Q: What part of the target's surface does the binder cover? The target is the DUF5678 domain-containing protein from an unclassified Candidatus Altiarchaeales archaeon, and the binder is a 69-residue minibinder.
Target: MESYLNIHEGALKDFREDVKYFIDHKDELTEKYPNNWVGIYHHRVVGVNKDLNTLIGDLAKHGISPGKAVVEYLSTKETIMIL
Starting binder: SIRLRFAAKYFDEETMRRVVAELEKRLPGFEIENPRAYKNPDGTWDIIFTAVRKSDGTPVNMIVTVRLN

A model of the two together, with the target as the first chain:
Amino acid sequence: MESYLNIHEGALKDFREDVKYFIDHKDELTEKYPNNWVGIYHHRVVGVNKDLNTLIGDLAKHGISPGKAVVEYLSTKETIMIL
Amino acid sequence: SIRLRFAAKYFDEETMRRVVAELEKRLPGFEIENPRAYKNPDGTWDIIFTAVRKSDGTPVNMIVTVRLN
């Protein structure tokens, strides 16, 4: 039971750290991979693709569950919307 | 585009529903679950959510940055 709790707690921590990694590096990543989808896992870029479904498939092919990575679109343009 | 700007002055429940609706339009084939909003020092908001692919239920964890006007 304790090992299961530790595994779930560790996975949540890893996700939060990868979100922080993305936030801290998003300008750099956008310059490097403009207008692409990016996957972040364990503090590094593990996939880049212009098509989201292709990126999801690539992550799975390399043994990375898409639900464990942080996925984001690196847009060079801000879209202004009035809701 | 994932980078969105909205006219709302703060993030309340109604604003989140409108953001989610817009995200679903931009992510055809996905449903948005468990959205959360976090304010950035520059006044933008990070929206963290799970996008679930309708075709097979594959979950993908995503983050988008939006600006409210």

A: A largely nonpolar surface with charged edges. On the target, it takes in helix residues Phe15, Phe22, Leu52 and Ile56, strand residues Trp37 and Val71 to Tyr73, and the tail from Glu78 to Leu83. The binder's strand 5 runs beside the target's Gly67 and Val71, while its strand 1 pairs with the tail. All the structures and binding outcomes discussed here come from computation, not from experiment.

Q: Round 1 is M62R + I63V, both on strand 5. Does the pair confer improved recognition of the target?

A: No, recognition is predicted to worsen greatly, so the starting design stays the best design so far. There, binder Met62 lies against target Trp37, Leu52 and Val71, and Ile63 touches Phe22 and Glu72 while its backbone pairs with Val71. The variant gives no reliable pose, so its contacts can't be read. Perhaps Arg62's charge is hard to place among nonpolar neighbours in this design, but the mutations came together and neither can be singled out.

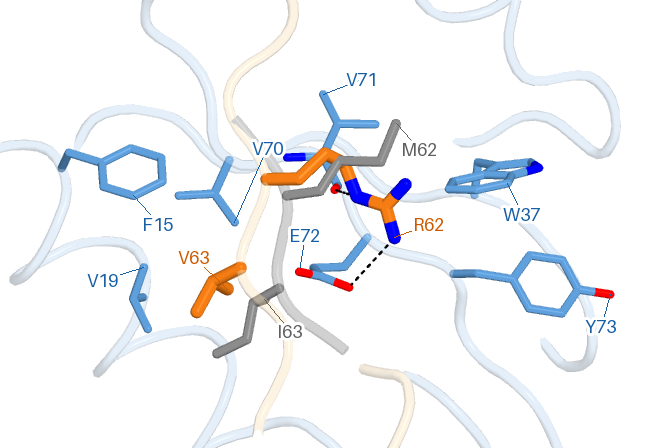
M62R and I63V beside target residues including Trp37, Val71 and Glu72, with old side chains gray, new ones orange and the target's blue. Dashes in these pictures mark polar contacts in a single prediction; a bond that most other predictions lack is treated as absent in the text.

Q: Round 2 is I47V + I48L on strand 4. Does it favour or disfavour binding?

A: Neither, by prediction; the best design so far is unchanged. Binder residue 47 has no lasting target contact before or after. Residue 48 rests on target Phe15 as Ile and still does as Leu. Binder Ile63 gains a backbone H-bond to Glu72, with no visible benefit. These are swaps between similar nonpolar side chains, which probably explains the small effect.

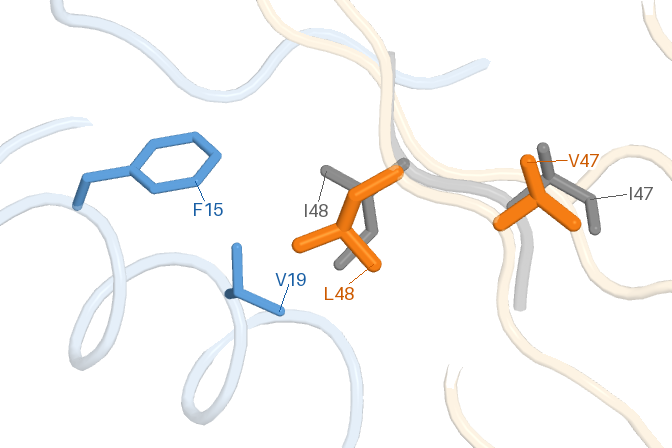
I47V and I48L near target Phe15 and Val19.

Q: Round 3 is I48L + M62R. How does it rate as a modification to the binder's binding?

A: Harmful, most likely, and by a large predicted margin; it is not kept. Ile48's contact with target Phe15 and Met62's with Trp37, Leu52 and Val71 are replaced by a model too uncertain to interpret. Leu48 was tolerated beside I47V, so suspicion leans towards Arg62, though this round doesn't isolate it.

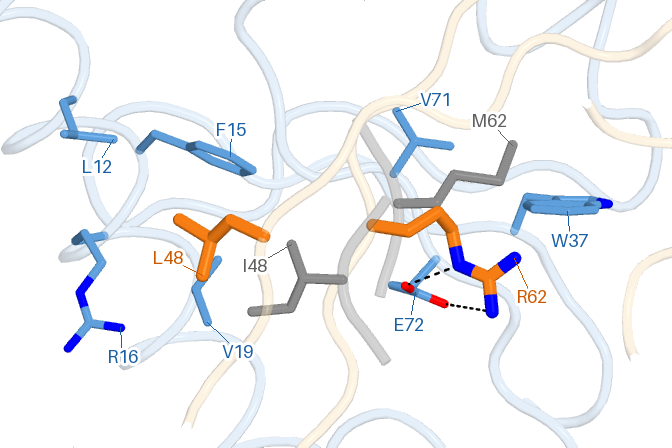
I48L and M62R with target residues including Phe15, Trp37 and Glu72.

Q: Round 4 is A7D + T15I + F30Y + M62F. True or false: it would boost the binder's affinity for the target.

A: False; affinity is predicted to go down sharply, and the starting design remains the best. In it, Ala7 pairs through its backbone with target Met81, Phe30 packs against Leu52 and Ile56, and Met62 covers Trp37, Leu52 and Val71. Thr15 makes no steady contact. The variant's placement is unreliable. Tyr30 would bring a polar hydroxyl towards a nonpolar patch, a possible cost, but four mutations share the result.

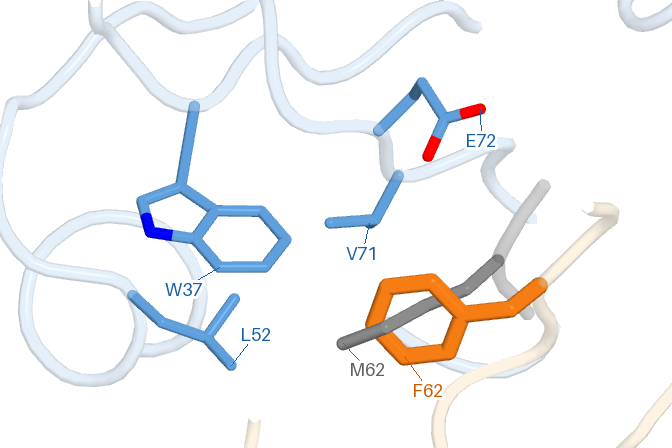
M62F near target Trp37, Leu52, Val71 and Glu72.

Q: Round 5 is P35V + I48L, in a loop and on strand 4. What is the predicted outcome for complex formation?

A: Complex formation is predicted to be strongly favoured, and this becomes the best design so far. Residue 35 touches nothing steadily as Pro or Val. Leu48 keeps target Phe15 and adds Val19. Elsewhere, binder Val19 now meets target Leu83, Leu68 meets Met81, and Arg26's side chain H-bonds to the backbone of Ile80. The wider nonpolar contact plausibly helps, but I48L had little effect beside I47V, so it can't take the credit alone.

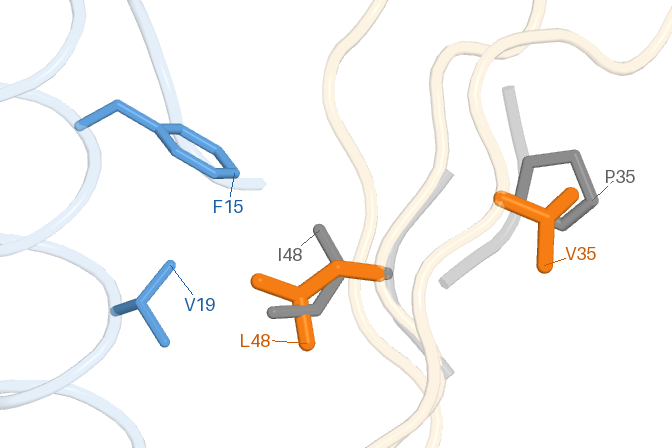
P35V and I48L near target Phe15 and Val19.

Q: Round 6 is R26I + R53H. Is this variant better, worse, or the same as the best design so far?

A: Worse, by a wide predicted margin, so the round 5 design stands. Its Arg26, on helix 1, H-bonds to the backbone of target Ile80, and Arg53, on strand 4, H-bonds to Asn53. The variant yields no dependable pose. Ile's side chain can't form an H-bond, a likely loss at position 26, but His53 changed at the same time.

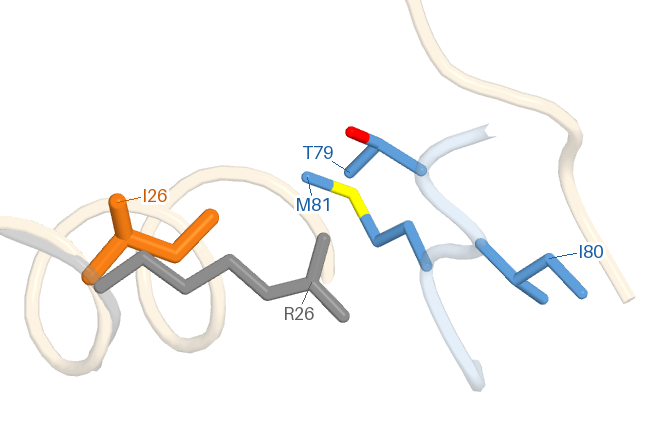
R26I near target Thr79, Ile80 and Met81.

Q: Round 7 is E22R + F30V + D46L + R67N. Does it confer improved recognition?

A: No, recognition is predicted to worsen greatly, and the set is dropped. Before it, binder Glu22 touches target Met81, Phe30 covers Leu52 and Ile56, and Asp46 only grazes Ile23. Arg67 forms a salt bridge with Glu78, and its backbone pairs with Thr79 and Met81. The new contacts can't be trusted. Asn67 has no charge with which to keep that salt bridge, one probable cost among four mutations.

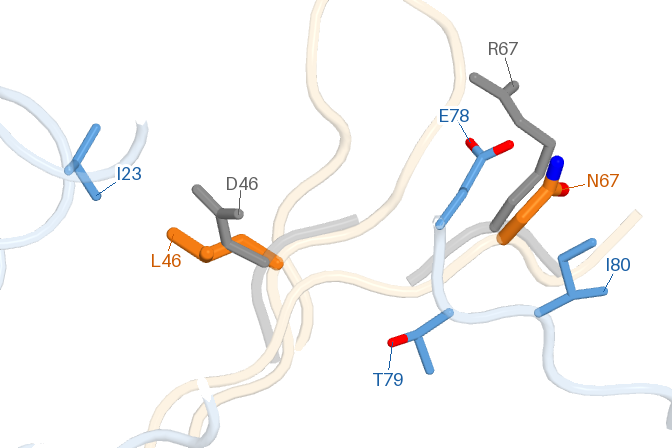
R67N and D46L, with the variant laid onto the earlier design's pose, near target Ile23, Glu78, Thr79 and Ile80.

Q: Round 8 is V19M + F30L. Does it favour or disfavour binding?

A: It is predicted to disfavour binding, so the round 5 design is still the best. Met19 keeps Val19's contact with target Leu83. Phe30 packs on Leu52 and Ile56, whereas Leu30 makes only slight contact with Leu52. Binder Asp46 gains a salt bridge with Lys26, but Asn69 loses its backbone pairing with Leu83. Leu's smaller, non-aromatic side chain may cover the patch less well, although V19M is not ruled out.

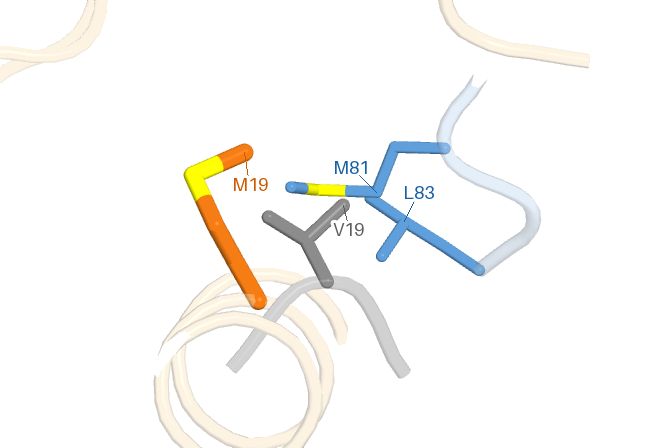
V19M near target Met81 and Leu83.

Q: Round 9 is R53W + N69Y. How does it rate?

A: Harmful, most likely, with a large predicted drop; neither mutation is kept. Arg53 had an H-bond to target Asn53. Asn69, in the C-terminal loop, lay on Ile80 and paired through its backbone with Met81 and Leu83. No clear pose replaces these. Both new side chains are bulky and aromatic and may fit poorly, but their effects can't be separated.

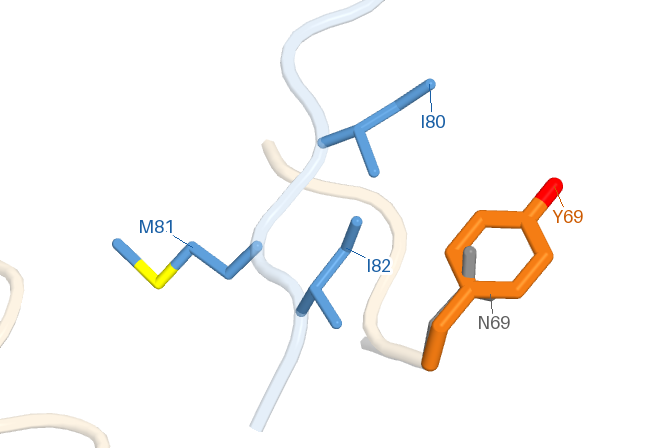
N69Y near target Ile80, Met81 and Ile82.

Q: Round 10 is E22R + L23I + D46P + R53Q. True or false: it would boost affinity.

A: False; affinity is predicted to fall steeply, and the best design so far doesn't change. Its Glu22 and Leu23, on helix 1, both touch target Met81, Asp46 barely reaches Ile23, and Arg53 H-bonds to Asn53. The variant has no pose worth reading. Pro is often disruptive within a strand, so D46P may contribute, but nothing here isolates it.

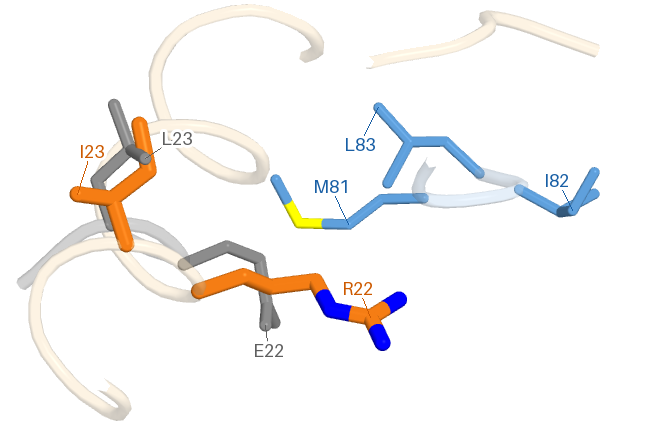
E22R and L23I near target Met81, Ile82 and Leu83.

Q: Round 11 is L48I + T58S + P59V + N69Q. What is its predicted outcome?

A: Complex formation is predicted to be disfavoured, and the round 5 design holds its place. Ile48 keeps target Phe15 but loses Val19. Thr58 rests on Pro66, while Ser58 has no steady contact. Val59 preserves the backbone pairing with Gly67, and Gln69 preserves all of Asn69's contacts. Binder Met62 also loses Leu52. Ser lacks Thr's methyl group, so less nonpolar surface probably meets Pro66, but L48I could matter as much.

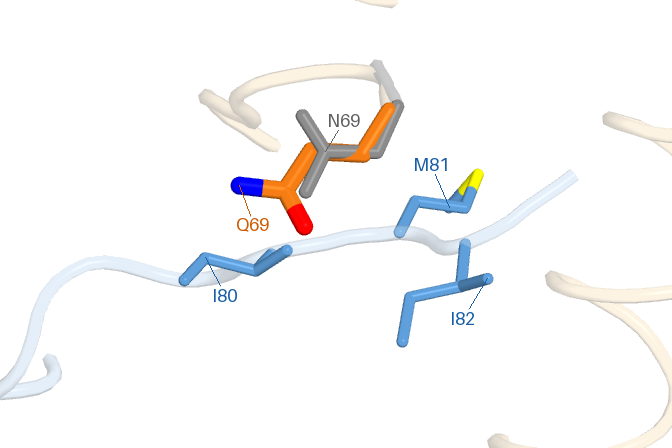
N69Q near target Ile80, Met81 and Ile82.

Q: Round 12 is T15V + M62F. Better, worse, or the same?

A: Worse, and by a lot, according to the prediction; it is discarded. Phe62 touches the same target residues as Met62: Trp37, Leu52 and Val71. Thr15's faint contact with Leu83 disappears with Val. The binder also shifts, and its helix 1 residues Val19, Glu22 and Leu23 lose Leu83 and Met81. Phe's rigid ring may not suit the original placement, but that is uncertain with T15V alongside.

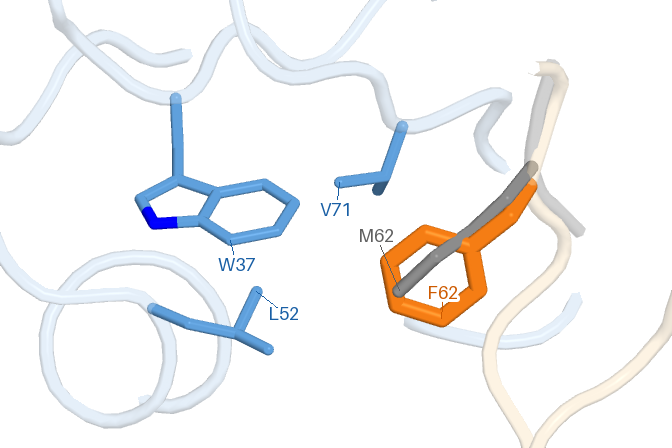
M62F near target Trp37, Leu52 and Val71.

Q: Round 13 is A7P + T50R + M62R + I63V. Does it confer improved recognition?

A: Yes, recognition is predicted to improve, and this is now the best design so far. Arg62 stays on target Trp37, forms a salt bridge with Glu72, and its side chain H-bonds to the backbone of Val71. Val63 keeps Phe22 and Glu72 and adds Val19, though it gives up Ile23 and the backbone pairing with Val71. Residues 7 and 50 show no steady contact. The pose shifts, bringing binder Arg36 onto Leu12, and Tyr38 and Leu48 onto Arg16, while contacts from Arg18, Arg26 and Thr65 are lost. Opposite charges at 62 and 72 offer a sensible reason. Yet M62R + I63V failed in the starting design, so the surrounding mutations seem to matter.

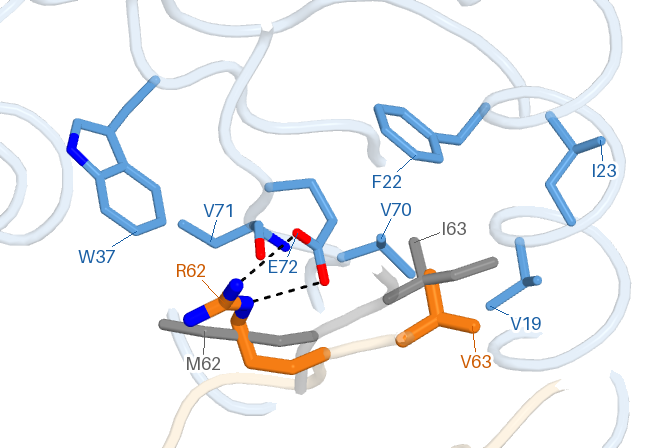
M62R and I63V near target residues including Trp37, Val71 and Glu72.

Q: Round 14 is R3K + R36E. Does it favour or disfavour binding?

A: It is predicted to disfavour binding, so the round 13 design stays. Residue 3 has no steady contact as Arg or Lys. Arg36 packs on target Leu12, while Glu36 forms a salt bridge with Arg16. Tyr38 now H-bonds to Arg16 instead of packing on it, and Thr44 reaches Ile80, but Leu48 loses Arg16 and Glu22 loses Met81. The new polar contacts may not repay the lost packing.

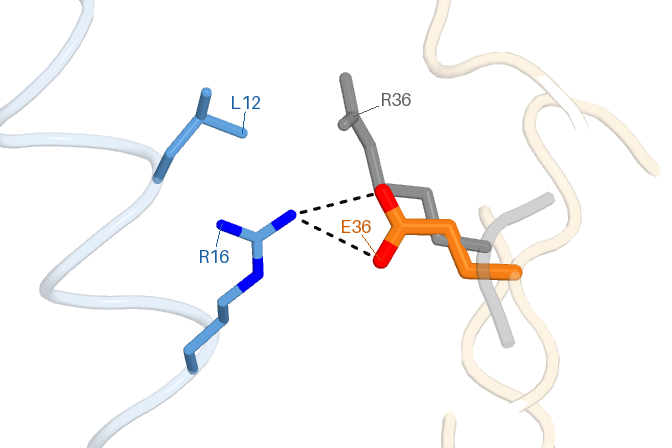
R36E near target Leu12 and Arg16.

Q: Round 15 is R3K + V64A. How does it rate?

A: Beneficial, most likely, and it becomes the best design so far. Lys3 now forms a salt bridge with target Glu78 and pairs through its backbone with Met81, despite sitting near the like-charged Lys26. Residue 64 has no steady contact either way. The pose shifts again: binder Ser1 reaches Phe22 and pairs with Tyr73, and Arg5 pairs with Met81, while Val19, Glu22 and Leu23 lose their tail contacts. Arg3 was already positive, so the new placement probably matters more than the charge itself.

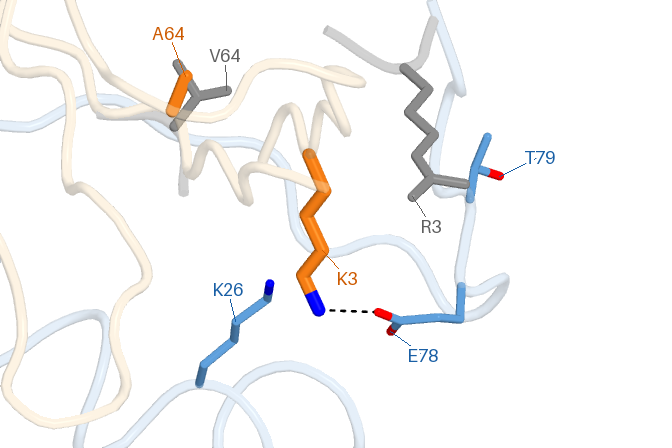
R3K and V64A, with the old binder laid onto the new pose, near target Lys26, Glu78 and Thr79.

Q: Round 16 is R53K + T58E. True or false: it would boost affinity.

A: False; affinity is predicted to drop heavily, and the mutations are not kept. Arg53 H-bonds to target Asn53 and packs on Ile56, while Thr58 lies on Pro66. The variant offers no firm pose. Glu58 would set a charge against nonpolar Pro66, a plausible penalty, but R53K could also be responsible.

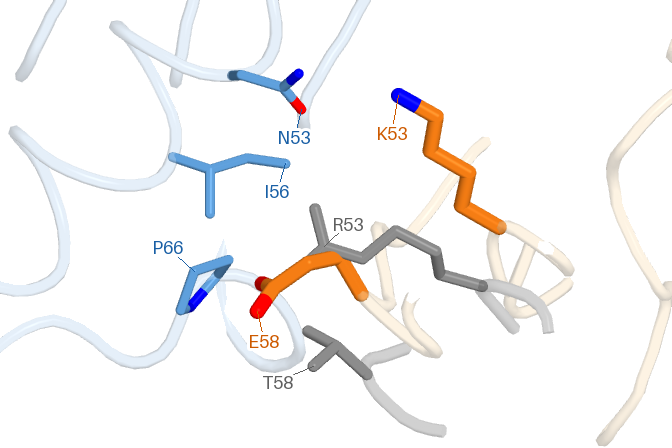
R53K and T58E near target Asn53, Ile56 and Pro66.

Q: Which design finishes as the best, and how does it compare with the start?

A: The round 15 design, carrying R3K, A7P, P35V, I48L, T50R, M62R, I63V and V64A. It is predicted to bind far better than the starting design.
Final binder: SIKLRFPAKYFDEETMRRVVAELEKRLPGFEIENVRAYKNPDGTWDILFRAVRKSDGTPVNRVATVRLN

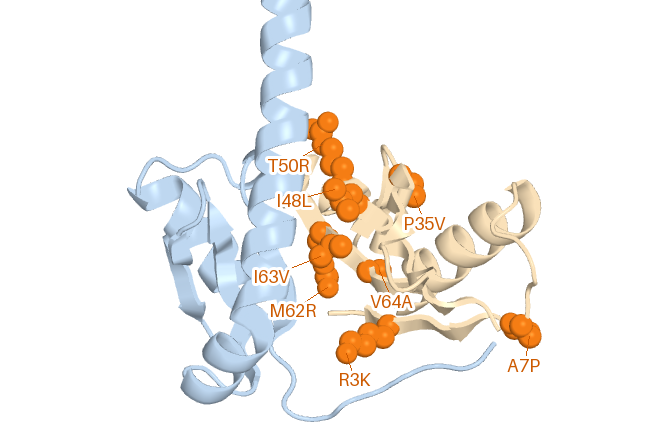
The whole final complex, with the target pale blue, the binder pale orange, and the side chains that differ from the start as orange spheres.

Q: What, then, does this target want from a binder?

A: The predictions favour a strand 5 that pairs with target Gly67, Ala69 and Val71, with nonpolar side chains at 60 and 63 facing Ile56, Val71, Val19 and Phe22. Leu48 suits Phe15 and Val19, and Phe30 suits Leu52; Tyr, Val and Leu at 30 all appeared in losing rounds. Charge works at the edges: Arg62 with Glu72, and Lys3 with Glu78. Both depend on context, since each mutation also appeared in losing rounds.

Arg53 is best left alone, because His, Trp, Gln and Lys all came with large predicted losses, though never by themselves. Thr58 looks preferable to Ser or Glu, with the same caveat. The predictions also advise against Phe62, Arg22, and exchanging Arg36's packing for a salt bridge. No losing mutation was tested alone, so these are leanings rather than rules.